# Fitting an antibody Fv to a loop-rich site on chorismate mutase

This site on a Chloroflexota chorismate mutase poses a problem of mixed chemistry. Hydrophobic side chains and exposed loop backbone lie among arginines and aspartates, so a binder has to cover greasy surface without leaving polar groups cut off from both water and a partner. Everything said here about binding comes from computed structures and outcomes, not from measurements.

Target sequence: MLMAVRGVRGATTVRANDGKAIFDATAELLRILTELNGLRADDIGYVWFTVTPDLDAAFPADAARVGLGWTDVPLICGREIPVPGALDMCVRVLIAWNTSKTQKEIRHAFLRGAKALRPAWAVDLPNDGRKGER

Starting Fv: VH: QVQLVQSGAEVKKPGASVKVSCKAFGYDFLYQRVHWVRQAPGQGLEWVGWINPANGKTRYAQKFQGRVTMTRDTSISTAYMELSRLRSDDTAVYYCARYLYYEGIAKNSWGQGTMVTVSS VL: DIQMTQSPSSVSASVGDRVTIACQASQYVDSWVNWYQQRPGKAPQLLIYKASNLQSGVPSRFSGSGSGTDFTLTINSLQPEDFATYYCQQYKTDAWTFGGGTKLEIK

This is the structural model for those sequences.
Amino acid sequence: MLMAVRGVRGATTVRANDGKAIFDATAELLRILTELNGLRADDIGYVWFTVTPDLDAAFPADAARVGLGWTDVPLICGREIPVPGALDMCVRVLIAWNTSKTQKEIRHAFLRGAKALRPAWAVDLPNDGRKGER
Amino acid sequence: QVQLVQSGAEVKKPGASVKVSCKAFGYDFLYQRVHWVRQAPGQGLEWVGWINPANGKTRYAQKFQGRVTMTRDTSISTAYMELSRLRSDDTAVYYCARYLYYEGIAKNSWGQGTMVTVSS
Amino acid sequence: DIQMTQSPSSVSASVGDRVTIACQASQYVDSWVNWYQQRPGKAPQLLIYKASNLQSGVPSRFSGSGSGTDFTLTINSLQPEDFATYYCQQYKTDAWTFGGGTKLEIK
Repeated sequence: MLMAVRGVRGATTVRANDGKAIFDATAELLRILTELNGLRADDIGYVWFTVTPDLDAAFPADAARVGLGWTDVPLICGREIPVPGALDMCVRVLIAWNTSKTQKEIRHAFLRGAKALRPAWAVDLPNDGRKGER
Repeated sequence: QVQLVQSGAEVKKPGASVKVSCKAFGYDFLYQRVHWVRQAPGQGLEWVGWINPANGKTRYAQKFQGRVTMTRDTSISTAYMELSRLRSDDTAVYYCARYLYYEGIAKNSWGQGTMVTVSS
Repeated sequence: DIQMTQSPSSVSASVGDRVTIACQASQYVDSWVNWYQQRPGKAPQLLIYKASNLQSGVPSRFSGSGSGTDFTLTINSLQPEDFATYYCQQYKTDAWTFGGGTKLEIK
């Protein structure tokens, strides 16, 4: 069985610069990506996170390690470049996934406020659009 | 469909304060800054400041420092701009606006404007 | 603060003319410049973003160019609906500044 490394992209927004908020939003994103693609930790080469400058209360990688149990997956977090006009309060992720799927079969997920960034990859969730309530 | 809807026109006397509202529809209010821009009759556009709705952080143009306060109510997706100690040269249309840029694509929306008239 | 100096302040032109509007930043802004059109009594509308990118729905007779400190909006073959006021704006910093505007009037 021939496997290839495919890139899986995701993004979401966080309601506050708070450790639990960052953790929960990141875990939600990773669970959606897992469900959409059938990810298994043993098939992941690495995960790269970025956060916008307004998020520094926690490492988003904690959601992968503690929240999803990805204890053997290499994880790195970085600061997103502050391009003028960029979205605030945003976590982005890139997953290197070993799979027999083609790149066209990969399901990316942009959640919450990050849907504005890549409408073609937007994933609608319950209670989207109920701002300030959850 | 993205829309910014502002409160109605105001007539104020010098020395009073005014609070203009801007309600957002069709996008996630928390994650895009709301800018305020004013335009005096027959004049150009003048930036007043911005608020980050998620954390309430603000930045004001130096000219307005000490007289402007921007706030928001995230439960109703509404930003506010309050300008105090009004004087006749504060007579202007006040706009709220948002701007997002990502990977070669821009999104921009402006409120309809709120006329604030300051007269004796 | 980054100042945006826009010229000319007004232009009188005829339908079919080509018009060029200039904008100069007091400091380097790379390509982080937008151009807006404002019709009387209306809010500004984005025409050009990041110096040269045409906003969706804007006719191809509009174009933008420039980088660094010098920027140009060009309108080829003016149409009746193009008579409005035009503003440049820098957003390299999150403290926006606008040019003084160029009023384009029918001759």

HC and LC denote the binder's heavy and light chains, and numbering is sequential along each chain. Each candidate is made from the template, meaning the best design so far, and compared with it.

## 1. HC p.Arg33Asn

HC Arg33, in CDR-H1, lies against target Asp88 and forms a salt bridge with it. Replacing it with asparagine is computed to be strongly unfavorable. No reliable binding pose emerges, so the new contacts are unknown, but a short, neutral amide is probably a poor partner for the carboxylate at this distance.

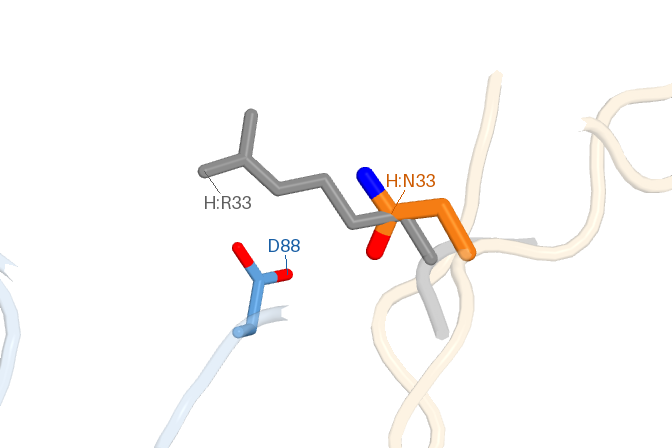
HC p.Arg33Asn beside target Asp88, with the old side chain in gray, the new one in orange and the target in blue. Only one of the repeated predictions is pictured each time, with dashes for its possible hydrogen bonds; the text follows the consensus of the predictions, so the two can differ.

## 2. HC p.Leu100Asp

In CDR-H3, HC Leu100 nestles against target Leu87, Ala116 and Leu117. Aspartate here brings a large predicted loss. The Fv can no longer be placed with confidence, plausibly because a carboxylate pays heavily to shed water against a nonpolar patch.

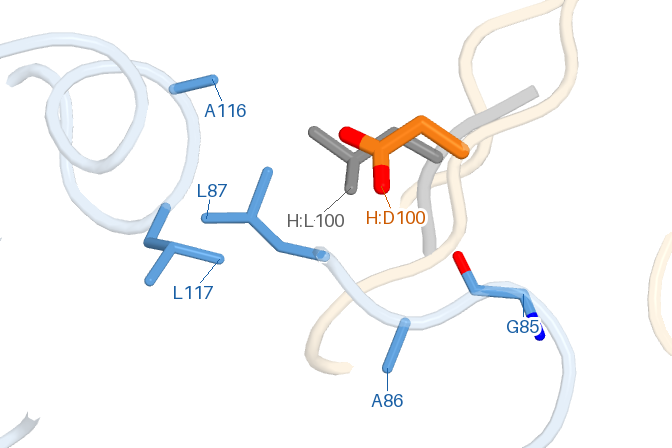
HC p.Leu100Asp with target Leu87, Ala116 and Leu117.

## 3. HC p.Ala54Glu

HC Ala54 in CDR-H2 touches target Met89. With glutamate, the modelled interface deteriorates. The new side chain keeps that contact, reaches target Arg15 and hydrogen-bonds to the backbone of target Ala16, while HC Tyr31 loses its own contact with Arg15. The additions may not repay that disturbance and the cost of partly burying a charge.

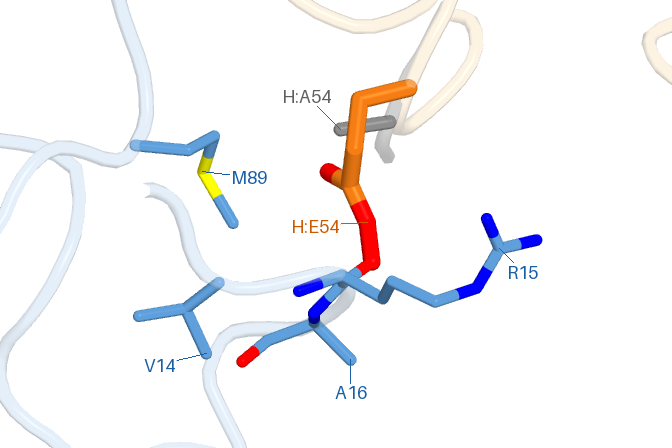
HC p.Ala54Glu with target Arg15, Ala16 and Met89.

## 4. HC p.Gln32Asp

HC Gln32 in CDR-H1 grazes target Leu87 and Ala116. The predicted effect of aspartate is strongly negative, and no trustworthy pose results. Such light contacts hardly explain a loss this large, although a charge beside the hydrophobic patch, or a change in loop shape, could be responsible.

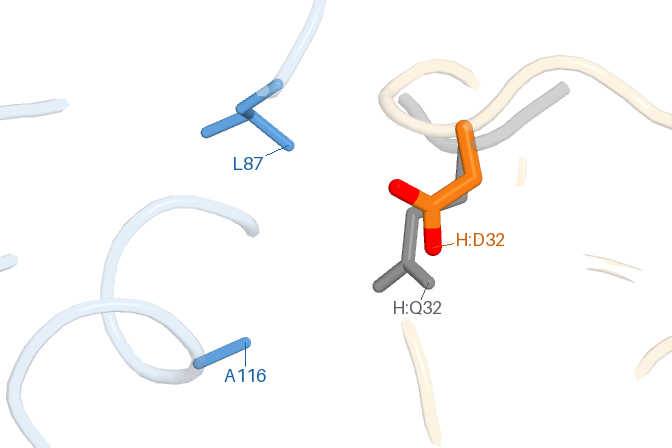
HC p.Gln32Asp with target Leu87 and Ala116.

## 5. HC p.Ile105His

HC Ile105 in CDR-H3 makes no lasting contact with the target. Histidine gives a predicted gain, and this candidate becomes the template.

HC His105 also stays off the target. Elsewhere, HC Val2 and Tyr27 now touch target Glu133 and HC Gln32 hydrogen-bonds to it, while HC Lys107 loses its hydrogen bond to the backbone of target Ala116. The benefit seems indirect, perhaps acting through loop conformation.

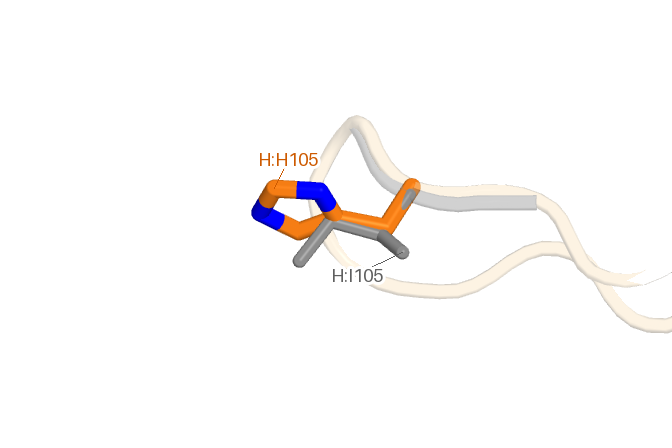
HC p.Ile105His, with no target residue near enough to draw.

## 6. HC p.Tyr31Phe

HC Tyr31 in CDR-H1 contacts target Thr13, Val14, Arg15, Leu87, Met89 and Gly113, and shares a backbone hydrogen bond with target Asp88. Predicted binding is weaker with phenylalanine. All those contacts survive, and the HC Lys107 bond to target Ala116 returns, so the contacts do not explain the loss. The hydroxyl may simply suit these partly polar surroundings.

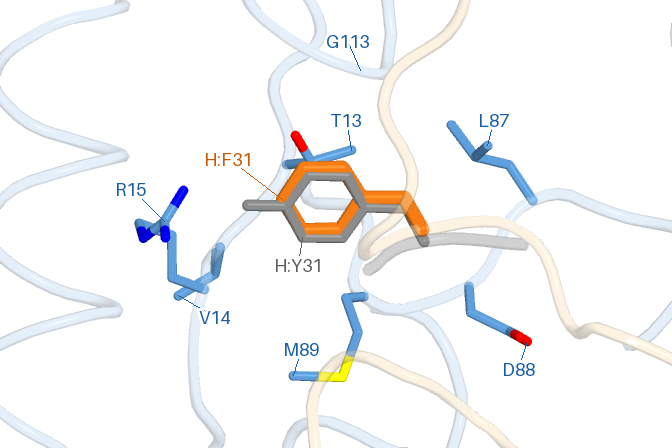
HC p.Tyr31Phe among target Thr13, Val14, Arg15, Leu87, Asp88, Met89 and Gly113.

## 7. HC p.Arg33Leu

Here leucine replaces HC Arg33, the salt-bridge partner of target Asp88. The modelled interface deteriorates sharply. Leucine only brushes the aspartate and the pose shifts, so that HC Leu100 picks up target Ala86 while the contacts with target Glu133 disappear. A likely cause is that a hydrocarbon offers the carboxylate neither a charge nor a hydrogen bond.

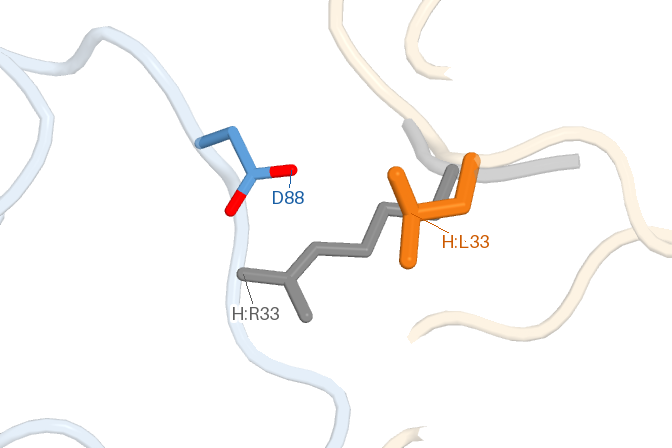
HC p.Arg33Leu beside target Asp88.

## 8. HC p.Asn52Lys

HC Asn52 in CDR-H2 is in marginal contact with target Asp54 and Asp88. Lysine is computed to be favorable and joins HC His105 in the template.

HC Lys52 forms a salt bridge with target Asp54 and rests against Asp88, so its length and positive charge appear to suit this acidic pair. HC Leu100 also settles against target Ala116. The contacts with target Glu133 vanish, which suggests they are dispensable.

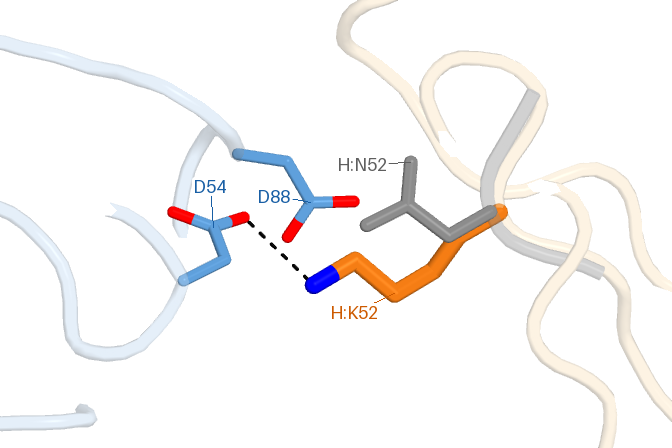
HC p.Asn52Lys with target Asp54 and Asp88.

## 9. HC p.Leu100Val

This edit shortens HC Leu100, which spans target Leu87, Ala116 and Leu117. Predicted binding is much weaker. Valine holds on to Leu87 alone. Taken with the aspartate result, this suggests that the position needs reach as well as hydrophobicity, and that a short, beta-branched side chain cannot bridge the patch.

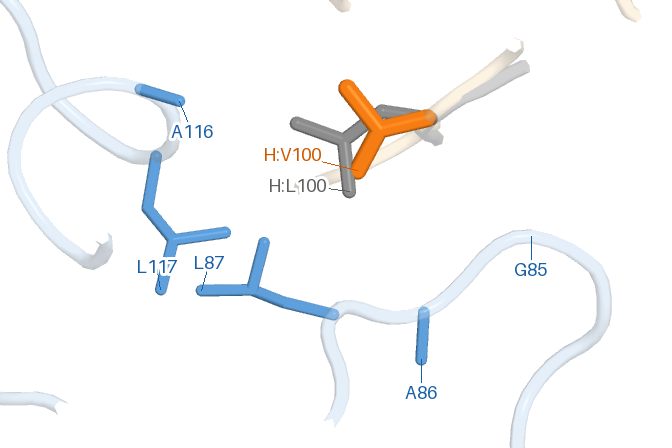
HC p.Leu100Val with target Leu87, Ala116 and Leu117.

## 10. HC p.His105Gln

Glutamine replaces HC His105, which has no persistent target contact. The predicted effect is neutral, and the template keeps histidine. Glutamine makes no steady contact either. Since it matches histidine, the earlier gain may reflect exchanging isoleucine for a polar residue more than anything special about the imidazole.

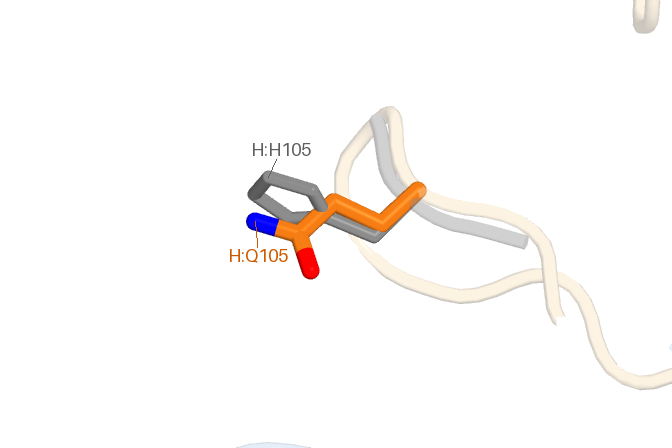
HC p.His105Gln, with no target residue close enough to show.

## 11. LC p.Tyr91Phe

LC Tyr91 in CDR-L3 leans on target Pro84. Removing its hydroxyl leaves predicted binding about the same, so tyrosine stays. Phenylalanine still meets the proline, although HC Tyr99 loses touch with target Gly85. The hydroxyl apparently contributes little here.

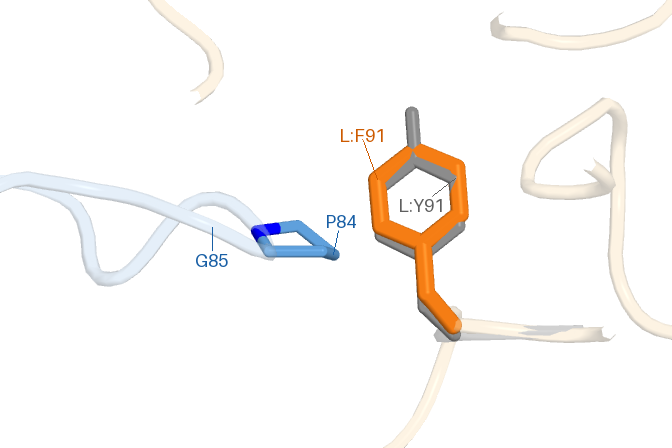
LC p.Tyr91Phe with target Pro84 and Gly85.

## 12. HC p.Leu30Gly

HC Leu30 in CDR-H1 lies against target Arg15. Glycine brings neither a predicted gain nor a loss and is not carried forward.

The Arg15 contact goes, as do those of HC Tyr31 with target Gly113 and HC Ala54 with target Met89. In exchange, HC Arg33 fits more closely against target Asp88 and HC Lys107 bonds to the backbone of target Ala116. These adjustments may offset one another.

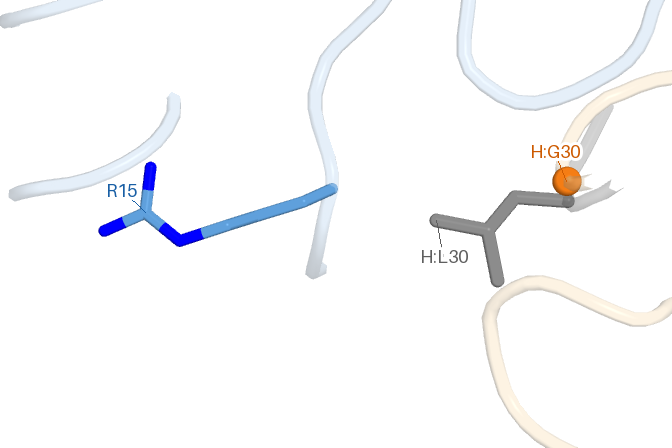
HC p.Leu30Gly beside target Arg15.

## 13. HC p.Arg33His

In the current template, HC Arg33 still pairs with target Asp88. Histidine is computed to be roughly equivalent, and arginine is retained.

HC His33 hydrogen-bonds to the aspartate, while HC Leu100 loses contact with target Ala116. A donor that reaches the carboxylate may be enough, with asparagine too short and leucine unable to donate. However, those two were tried before HC Lys52 was present, and that nearby charge could be cushioning this edit.

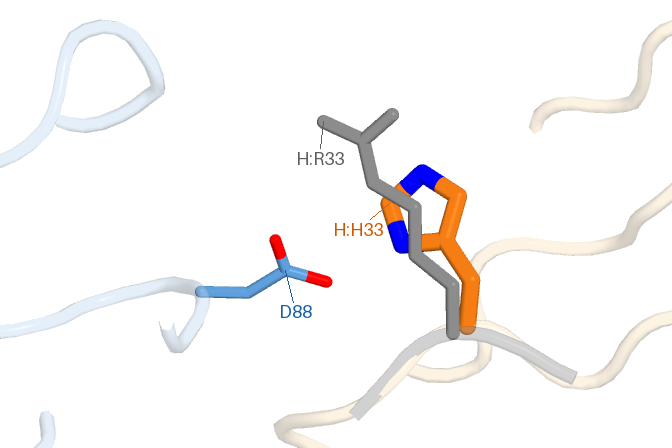
HC p.Arg33His beside target Asp88.

## 14. LC p.Tyr91Val

Valine takes the place of the LC Tyr91 ring that touches target Pro84. The modelled interface holds steady overall, and the template is unchanged. Valine scarcely reaches the proline, so this contact seems to matter little, perhaps because LC Trp32 also covers it.

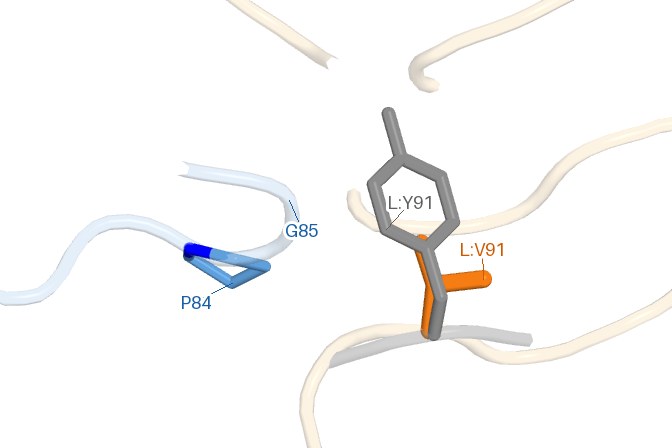
LC p.Tyr91Val with target Pro84 and Gly85.

## 15. HC p.Lys57Asp

This edit reverses the charge of HC Lys57, a CDR-H2 residue without a stable target contact. Predicted binding is essentially unchanged, and lysine remains. Aspartate likewise stays clear, and the one new contact is closer packing of HC Arg33 against target Asp88. The position probably faces solvent, where either charge is comfortable.

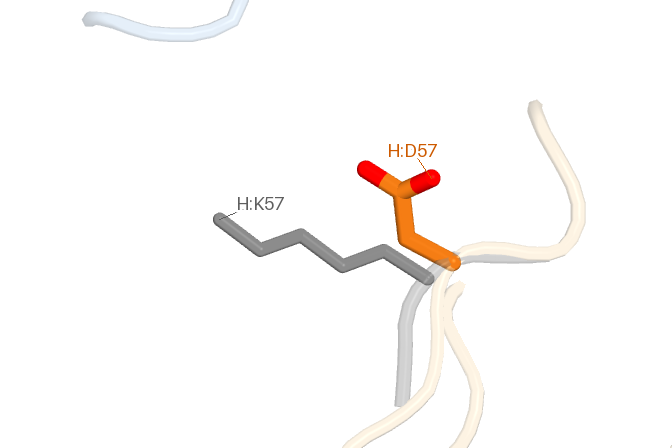
HC p.Lys57Asp, with no target residue within drawing range.

## 16. HC p.Tyr102Ile

HC Tyr102 in CDR-H3 hydrogen-bonds to target Arg9 and contacts target Arg92, Leu117 and Arg118. Isoleucine makes no clear predicted difference and is not adopted.

It keeps only the Leu117 contact. HC Leu100 also loses target Ala116 and Leu117, and HC Glu103 loses its salt bridge to target Arg9. Meanwhile, HC Val2 and Tyr27 meet target Glu133, and HC Arg98 forms a salt bridge with it. The tie may therefore reflect compensation, and need not mean that the tyrosine is idle.

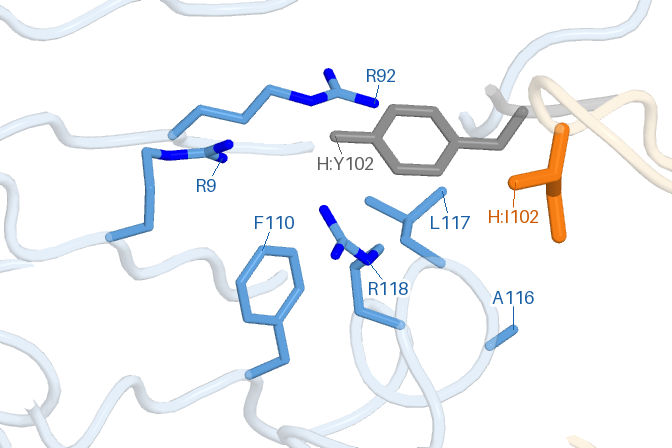
HC p.Tyr102Ile with target Arg9, Arg92, Leu117 and Arg118.

## The resulting design and what the target wants

The best design is HC p.Ile105His + p.Asn52Lys. Its interface is confidently modelled, and its predicted binding is much stronger than that of the starting Fv.

Final Fv: VH: QVQLVQSGAEVKKPGASVKVSCKAFGYDFLYQRVHWVRQAPGQGLEWVGWIKPANGKTRYAQKFQGRVTMTRDTSISTAYMELSRLRSDDTAVYYCARYLYYEGHAKNSWGQGTMVTVSS VL: DIQMTQSPSSVSASVGDRVTIACQASQYVDSWVNWYQQRPGKAPQLLIYKASNLQSGVPSRFSGSGSGTDFTLTINSLQPEDFATYYCQQYKTDAWTFGGGTKLEIK

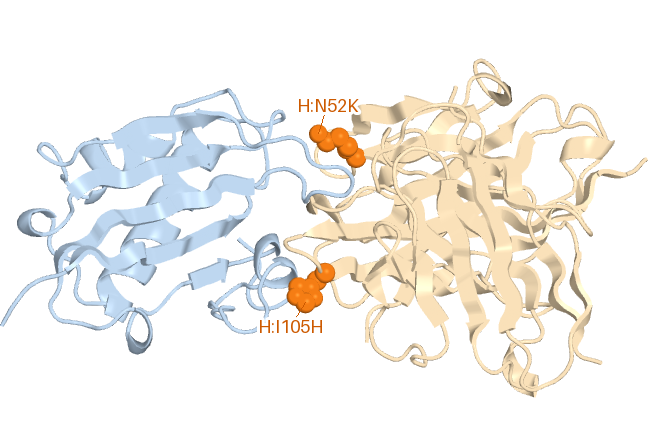
The final complex, with the target in pale blue, the binder in pale orange and the side chains of HC Lys52 and His105 as orange spheres.

The predictions favor a hydrophobic side chain with leucine's reach at HC 100, spanning target Leu87, Ala116 and Leu117, and tyrosine over phenylalanine at HC 31. Opposite target Asp54 and Asp88, they favor lysine at HC 52 and arginine at HC 33, where histidine also serves, at least alongside that lysine. Away from the contact surface, they prefer a polar residue at HC 105.

The modelled interface also uses HC Asp28 and Tyr101 to bond to target backbone, HC Glu103 to pair with target Arg9 and Arg118, and LC Trp32 to cover target Val83 and Pro84, though no edit tests these. HC 30, HC 57, HC 102 and LC 91 tolerate the replacements tried, sometimes with rearranged contacts.

The predictions argue against aspartate at HC 32 or 100, glutamate at HC 54, shortening HC 100, and leaving target Asp88 without a polar partner that can reach it from HC 33.